# Fitting a nanobody to a Prevotellaceae UPF0102 protein

The target was the UPF0102 protein SAMN04487827_0766, from Prevotellaceae: MAAHNELGRWGEEVASEFLQHQGYEILERDWKSGHHDLDIIATKGDTLVFVEVKTRRNRLYGAPEEAIDYKKRLALQSAINHYVKSHCAYANVRFDVISIVGMIGNNMPEIDHIMDVTLI

The starting binder was a 119-residue nanobody (VHH): QLQLVESGGGLVQPGGSLRLSCEASGFVSSIIAMGWYRQAPGKQRELVAFILTNGMADYADSVKGRFTISRDNAKNTVYLQMNSLRPEDTAIYYCAALLVEGSGLETYWGKGTPVTVSS

Structure prediction before any mutation:
Amino acid sequence: MAAHNELGRWGEEVASEFLQHQGYEILERDWKSGHHDLDIIATKGDTLVFVEVKTRRNRLYGAPEEAIDYKKRLALQSAINHYVKSHCAYANVRFDVISIVGMIGNNMPEIDHIMDVTLI
Amino acid sequence: QLQLVESGGGLVQPGGSLRLSCEASGFVSSIIAMGWYRQAPGKQRELVAFILTNGMADYADSVKGRFTISRDNAKNTVYLQMNSLRPEDTAIYYCAALLVEGSGLETYWGKGTPVTVSS
Repeated sequence: MAAHNELGRWGEEVASEFLQHQGYEILERDWKSGHHDLDIIATKGDTLVFVEVKTRRNRLYGAPEEAIDYKKRLALQSAINHYVKSHCAYANVRFDVISIVGMIGNNMPEIDHIMDVTLI
Repeated sequence: QLQLVESGGGLVQPGGSLRLSCEASGFVSSIIAMGWYRQAPGKQRELVAFILTNGMADYADSVKGRFTISRDNAKNTVYLQMNSLRPEDTAIYYCAALLVEGSGLETYWGKGTPVTVSS
């Protein structure tokens, strides 16, 4: 259980550092909307980007964004809508997934930044 | 290019302590994490500990409570304080750095420093 929580926290920190090196500005971490969490909210240029971070010990079968079940997708969309309605308007809104594999065990860490993922 | 230089390895008795150092030079501004891996003879290389540039650290279960990783940002150096050493800690210890390169992450490795814990 400790490894589970720390792996997620580790992944979110790595994702945040990665995004900043890619030119993003981090606006929020772990933003809560009722029972929903948005892992990272960032901007790049005039685009507001919501990022879901998936951290794994081993590579998943299939695309990382496909691992987000329908119920979670609805919750994320609801939280994104809430944030957009309560904050300054942006020209573009985008949802991304960052998948991080490794850093525990003998695997080398890998990162995939999947941009513009459709939620619904 | 990034270079990593390890030091501090050696021979120690069970229950003893060692402090490993790893100094990074070159393109250090893209480093987001540094850490230690180890490889015992006939085994796969395994993560021991890592530390992010913000100071957040984590450890393999086998070393928690005995090893401490720390970072001197001014010197681009990380340290591994190894206490209560056991014969199973015998390995070559490699410094590693995780860097952002292009749209991904790359890992750079030192040449390794041997640690022997004699029973």

The site had two main parts. A helical face of the target presented the aromatic W10 and F18 among the polar E13, E17, H21 and Q22. Alongside it, a target loop running from M103 to P109 offered hydrophobic side chains and backbone groups, with I111 on a strand just beyond. At the start, the binder's CDR1 and CDR2 loops met the helical face, its framework met the target loop, and its CDR3 reached both.

Each trial applied one or more replacements to the running best. All the structures and outcomes described here were computed, with each design judged at its predicted interface, and none was measured. Residues are numbered sequentially along each chain, without an antibody numbering scheme.

## Along the helical face

Trial 1 combined S29→T in CDR1, L52→I in CDR2 and G104→F in CDR3, and it scored below the starting design. The binder's L52 had rested against the target's W10 and E13, whereas isoleucine lay against E13 and E17. Binder position 29 also lost its backbone hydrogen bond to the target's H21, and F104 only grazed the target, as glycine had. Trading an aromatic neighbour for an acidic one may have suited the hydrophobic residue at 52 poorly, though the three effects could not be separated.

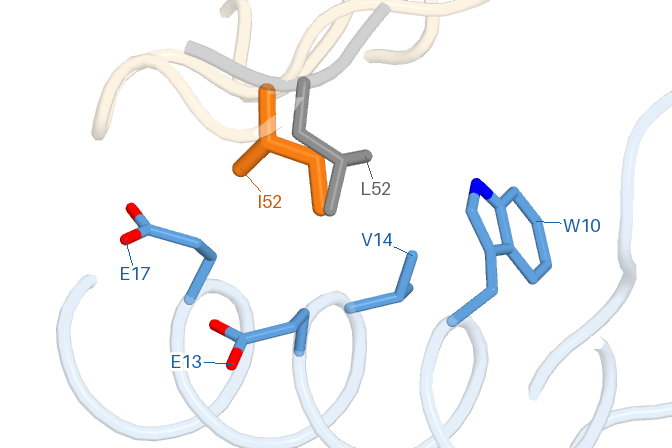
L52→I near the target's W10, E13, V14 and E17, with the old side chain in gray, the new one in orange and target residues in blue. These views use one predicted model apiece and draw its polar contacts as dashes; the discussion ignores those that don't recur across predictions.

Trial 2 made S29→T, M56→E and G104→Y. Predicted binding was greatly reduced, and the variant could not be placed reliably on the target. The binder's M56 had lain against the target's R9, W10 and E13. A glutamate there might have been repelled by E13, but either of the other replacements could also have been responsible.

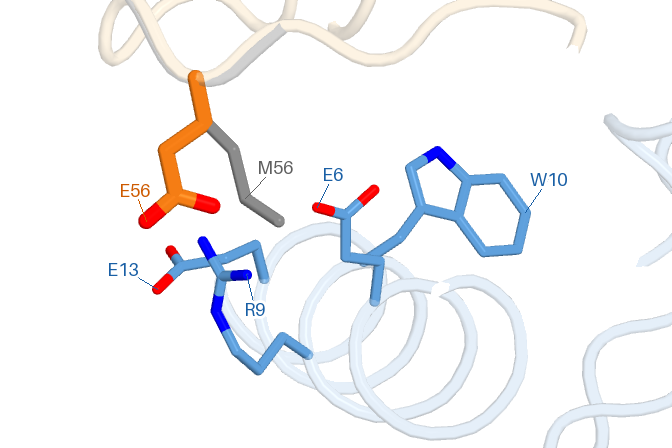
M56→E, with the variant laid onto the earlier design's pose beside the target's E6, R9, W10 and E13.

Trial 3 tested S29→F alone, which was predicted to destabilize the complex severely. Serine had bonded to the target's H21 through its backbone, and the variant gave no dependable pose for comparison. A bulky ring may have disturbed the shape of CDR1, although the contacts did not establish a cause. The starting design remained the running best.

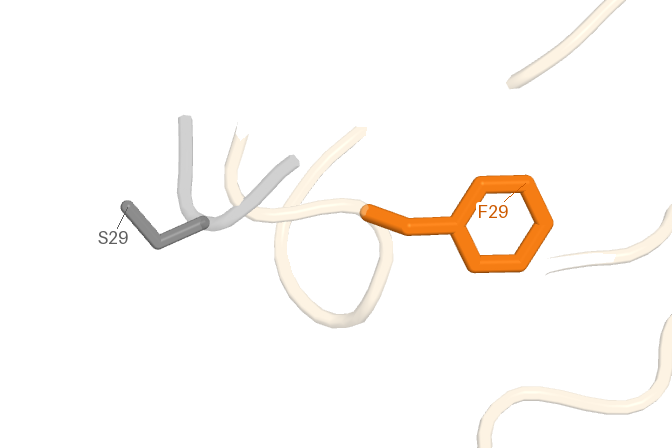
S29→F, with the variant laid onto the earlier design's pose and no target residue close enough to draw.

## Between helix and loop

In trial 4, the CDR3 replacement T107→H left predicted binding essentially unchanged. Threonine had touched the target's M108. Histidine kept that contact, extended to the target's N107 and P109, and formed a hydrogen bond to the N107 backbone. The broader contact brought no evident benefit, and the replacement was not kept.

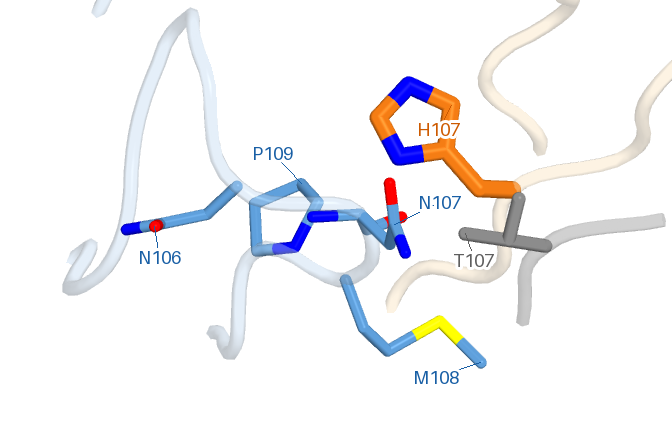
T107→H beside the target's N106, N107, M108 and P109.

Trial 5 brought together S30→N and A33→I in CDR1 with D58→Y in CDR2. It scored above the starting design and became the running best. The binder's A33 had made no consistent contact, but isoleucine reached the target's W10, V14, M108 and P109, spanning helix and loop. The binder's D58 had sat near the target's E6, another negative charge, whereas tyrosine lay against E6, W10 and I104. Position 30 stayed in only marginal contact with the target's H21.

Elsewhere, the binder's framework residue Y37 met the target's N106 and N107 and hydrogen-bonded to the N107 backbone, while the binder's L98 lost touch with the target's P109. Filling hydrophobic space and relieving charge repulsion were both plausible sources of the gain, but this trial isolated neither.

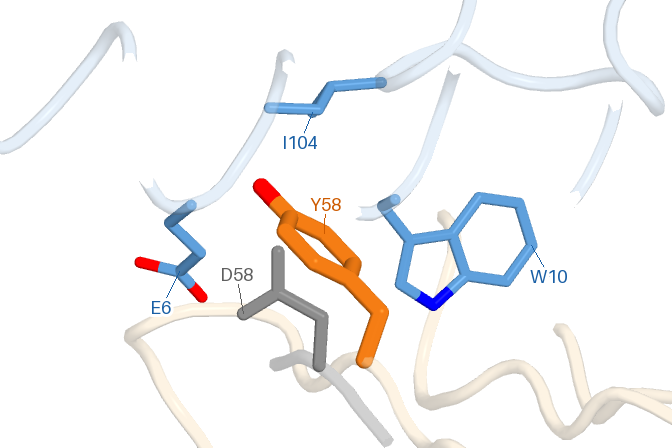
D58→Y with the target's E6, W10 and I104.

Trial 6 added I32→L and M56→K, and predicted binding improved. In the running best, the binder's I32 had leaned on the target's H21, whereas leucine settled against E17 and F18. At binder position 56, lysine gave up methionine's contact with the target's R9, retained W10 and E13, and formed a salt bridge with E13. Lysine seemed well matched to this spot, having a hydrocarbon stem for the ring and a positive tip for the acid.

The binder's N54 also gained a hydrogen bond to the target's E17, and its L47 regained a backbone hydrogen bond with the target's G105, while its F50 lost contact with the target's P109. Both replacements were carried forward, with their separate contributions unknown.

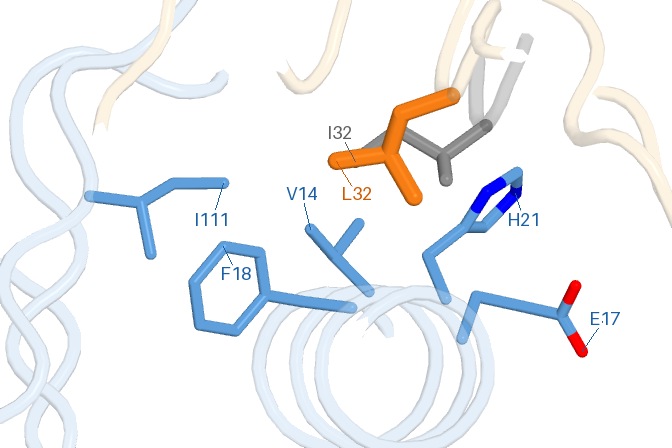
I32→L among the target's V14, E17, F18, H21 and I111.

Trial 7 paired T53→S with Y58→D, both in CDR2, and the combination was predicted to be harmless but no improvement. The binder's T53 had only brushed the target's E17 and H21, whereas serine hydrogen-bonded to both. Aspartate at 58 touched and hydrogen-bonded to the target's W10 but lacked tyrosine's reach to E6 and I104. The binder's A96 also lost contact with the target's M108. The running best stayed as it was.

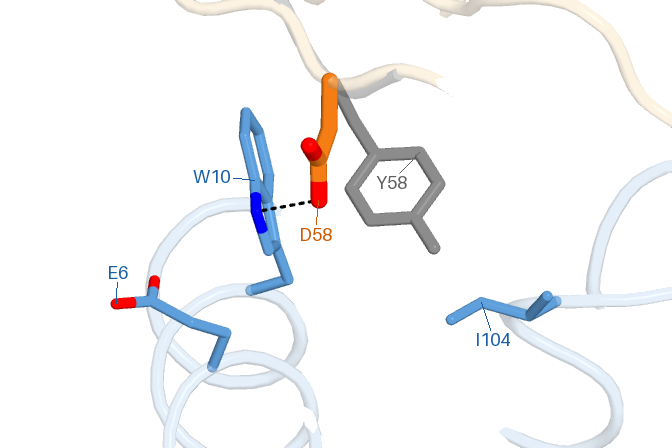
Y58→D beside the target's E6, W10 and I104.

## Around the target's M108 and P109

Trial 8 made the single replacement T107→W and scored far below the running best. Tryptophan met the target's P109 instead of M108. Meanwhile, the binder's I33 lost both of those residues, and its Y37 came away from the target's N106. Since histidine had been tolerated here in the starting design, the still larger indole may have wedged the target loop away from its other partners.

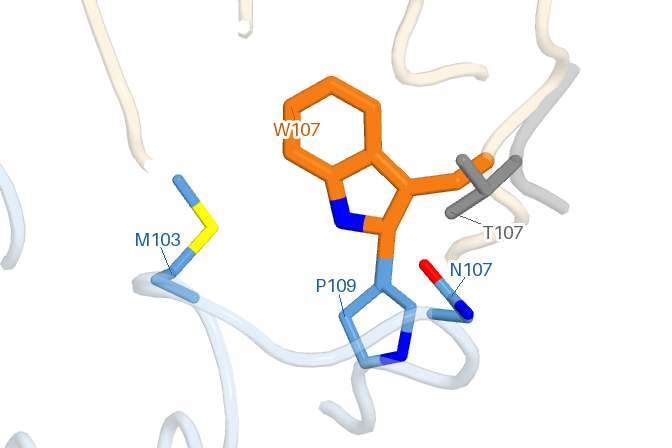
T107→W, with the old binder laid onto the new pose near the target's M103, N107 and P109.

Trial 9 combined Y58→N with A96→M in CDR3, a pair predicted to be very harmful. The binder's Y58 had covered the target's E6, W10 and I104, and its A96 had sat against the target's M108. No trustworthy arrangement emerged for the variant. Losing the aromatic surface, crowding the loop with a long methionine, or both could have accounted for the result.

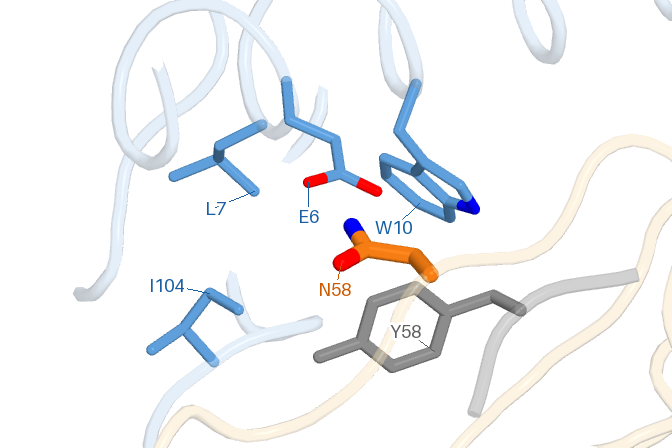
Y58→N with the target's E6, L7, W10 and I104.

With L32→H, I33→L and A97→G in trial 10, predicted binding was sharply reduced. The binder's L32 had contacted the target's E17 and F18, its I33 had met V14, M108 and P109, and its A97 had skimmed M108. The variant's placement was too uncertain to assign new contacts. Greater polarity at 32, altered branching at 33 and a more flexible backbone at 97 were all possible causes.

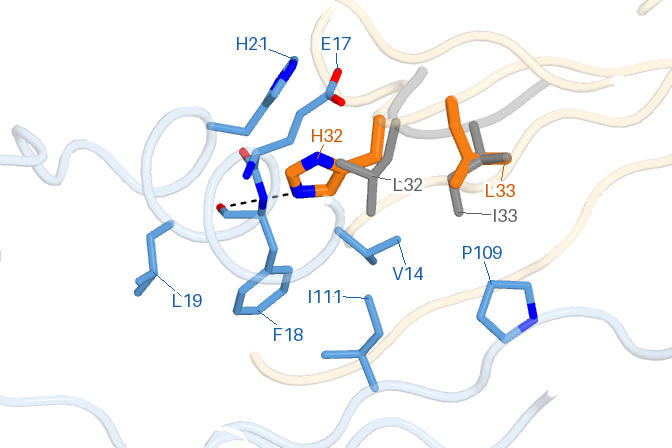
L32→H and I33→L among the target's V14, E17, F18, L19, H21, P109 and I111.

Trial 11 changed only I33→W and was predicted to destabilize the complex greatly. Isoleucine had fitted against the target's V14, M108 and P109, but tryptophan yielded no reliable binding geometry. The space between helix and loop probably had room for more than alanine but not for an indole. The design from trial 6 remained the running best.

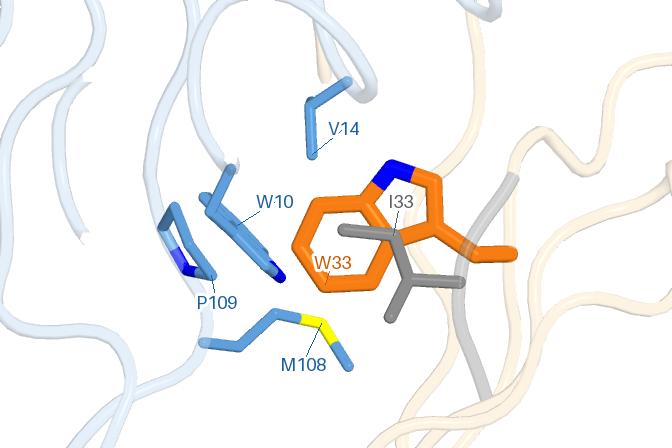
I33→W near the target's W10, V14, M108 and P109.

## The CDR2 and CDR3 surfaces

Trial 12 tested T53→S on its own. The replacement was predicted to be helpful and joined the running best. Serine again turned glancing contacts with the target's E17 and H21 into hydrogen bonds, although the binder's Y58 lost touch with the target's E6. Without threonine's methyl group, the hydroxyl may have approached its partners more easily. The comparison with trial 7 suggested that Y58→D had cancelled this benefit, supporting tyrosine over aspartate at 58.

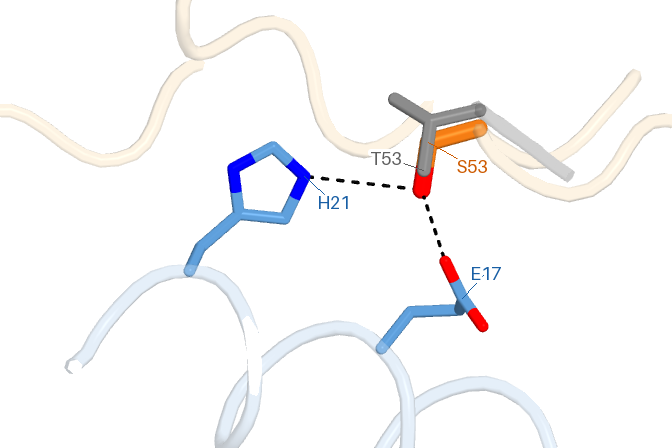
T53→S beside the target's E17 and H21.

In trial 13, S103→T in CDR3 scored about level with the running best and was not kept. Both side chains made only faint contact with the target's Q22, so an added methyl group probably had little to gain or disturb.

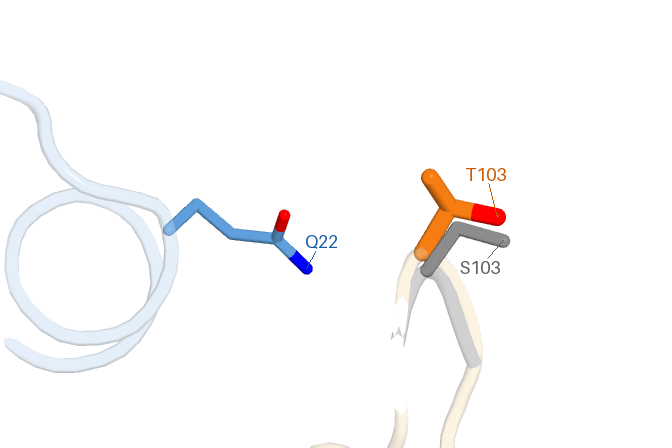
S103→T next to the target's Q22.

Trial 14 paired F50→M with A96→V, and predicted binding was reduced. The binder's F50 had rested on the target's W10 and M103, whereas methionine met W10 and P109. Valine at 96, despite being larger than alanine, did not hold the contact with the target's M108.

As in trial 8, the binder's I33 lost the target's M108 and P109, and its Y37 lost N106. There were gains too: the binder's Y58 touched the target's E6, its K64 formed a salt bridge with that acid, and its S103 made a backbone hydrogen bond with the target's H113. These apparently did not make up for the looser fit against the loop.

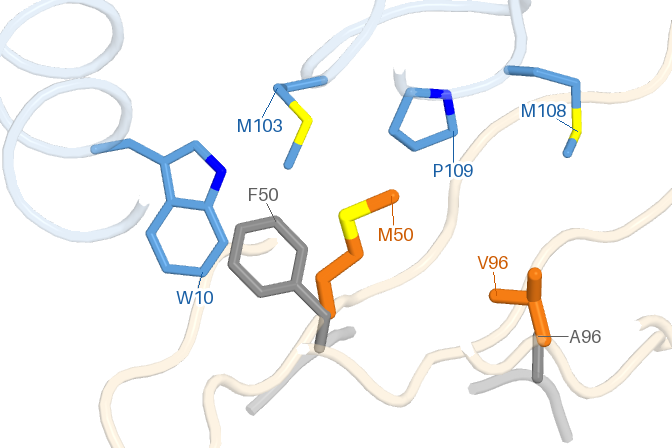
F50→M and A96→V with the target's W10, M103, M108 and P109.

Trial 15 made S29→D, N54→S and G104→T, and it scored far below the running best. The binder's N54 had hydrogen-bonded to the target's E13 and E17, but the shorter serine reached only E17. Binder position 29 went from no lasting contact to grazing the target's H21, and position 104 remained without a steady partner. The binder's L52 gained contact with E17, but its S53 lost the bond to H21 and its L98 lost the target's M108 and P109. A thinner hydrogen-bond network along the helix may have contributed.

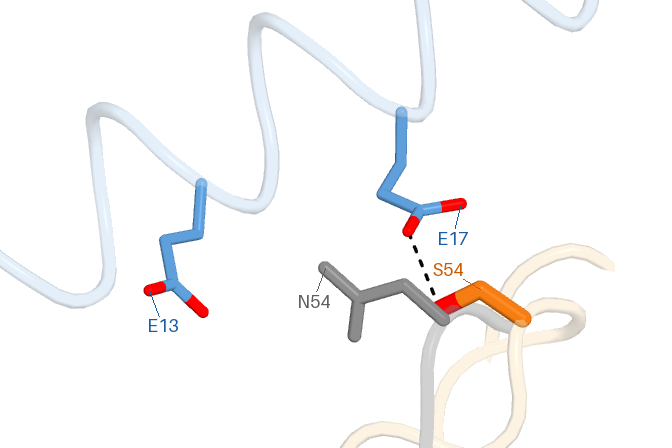
N54→S beside the target's E13 and E17.

Trial 16 isolated G104→T, which was predicted to be harmful. Neither residue consistently touched the target. Elsewhere, the binder's L32 gained contact with the target's H21, and its framework residue W109 lost the target's N107. These shifts offered no clear explanation, though glycine may have allowed a CDR3 backbone shape that other residues resist. The larger drop in trial 15 suggested that its other replacements had added a cost.

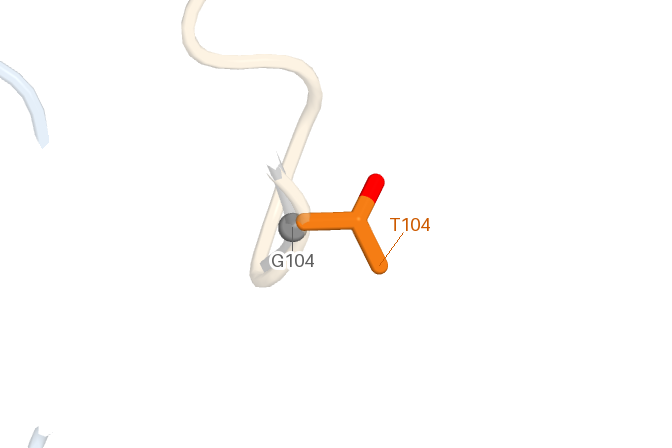
G104→T, with no target residue near enough to draw.

Trial 17 combined S53→Y with L105→V and was predicted to destabilize the complex. Tyrosine lost serine's hydrogen bonds to the target's E17 and H21, keeping only a light touch on E17. Valine, like leucine, lay against the target's F18 and I111. The binder's Y37 lost its contacts with the target's N106 and N107, while its L47 gained G105 and N106 and its L32 gained H21. The missing hydrogen bonds were a plausible cause, but the shorter side chain at 105 could also have mattered.

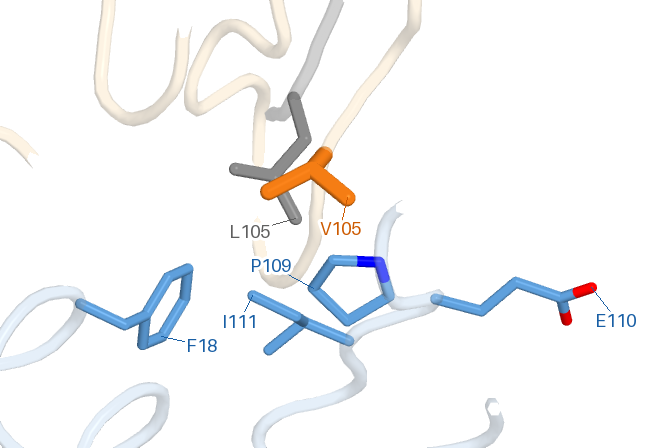
L105→V near the target's F18, P109, E110 and I111.

## The whole interface

The overall best was the design from trial 12, carrying S30→N, I32→L, A33→I, T53→S, M56→K and D58→Y. It scored far above the starting design, and its interface was predicted with confidence.

Its sequence was: QLQLVESGGGLVQPGGSLRLSCEASGFVSNILIMGWYRQAPGKQRELVAFILSNGKAYYADSVKGRFTISRDNAKNTVYLQMNSLRPEDTAIYYCAALLVEGSGLETYWGKGTPVTVSS

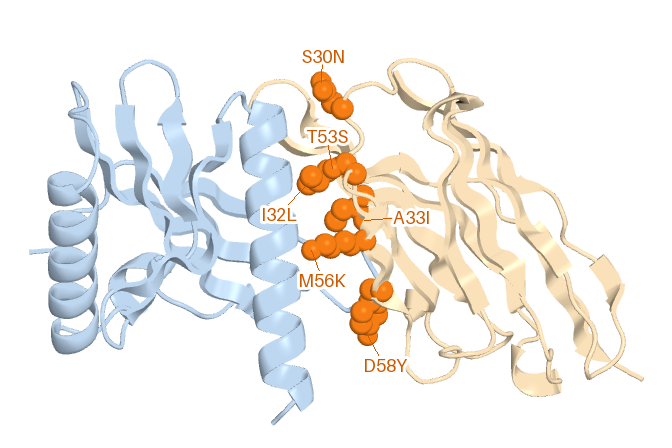
The whole final complex, with the target in pale blue, the binder in pale orange and the side chains that differ from the start as orange spheres.

## What the predictions favored

The predictions favored a binder that joined the target's helix to its loop with closely fitted hydrophobic side chains. Isoleucine at binder position 33 met the target's V14, M108 and P109, with the binder's A96, L98 and T107 also gathered around M108. The aromatic F50 and Y58 of the binder covered the target's W10 alongside L52, while its aliphatic L32, V100 and L105 surrounded the target's F18. The framework took part too, with Y37, R45, L47 and W109 lining the target loop.

Along the helix's polar residues, the favored design supplied hydrogen-bonding groups and a complementary charge. It had a small serine at 53 for the target's E17 and H21, asparagine at 54 for E13 and E17, and lysine at 56 for E13. Of these, only the serine's benefit was isolated.

The clearest things to avoid in the binder were tryptophan at 33 or 107, phenylalanine at 29 and threonine at 104, each predicted to be harmful alone, along with aspartate in place of tyrosine at 58. An acid at 56 and larger residues at 53 or 96 were suspect, but were seen only in combinations. Overall, the predictions favored preserving the fit around the target's M108 and P109 over collecting extra contacts at the edge of the site.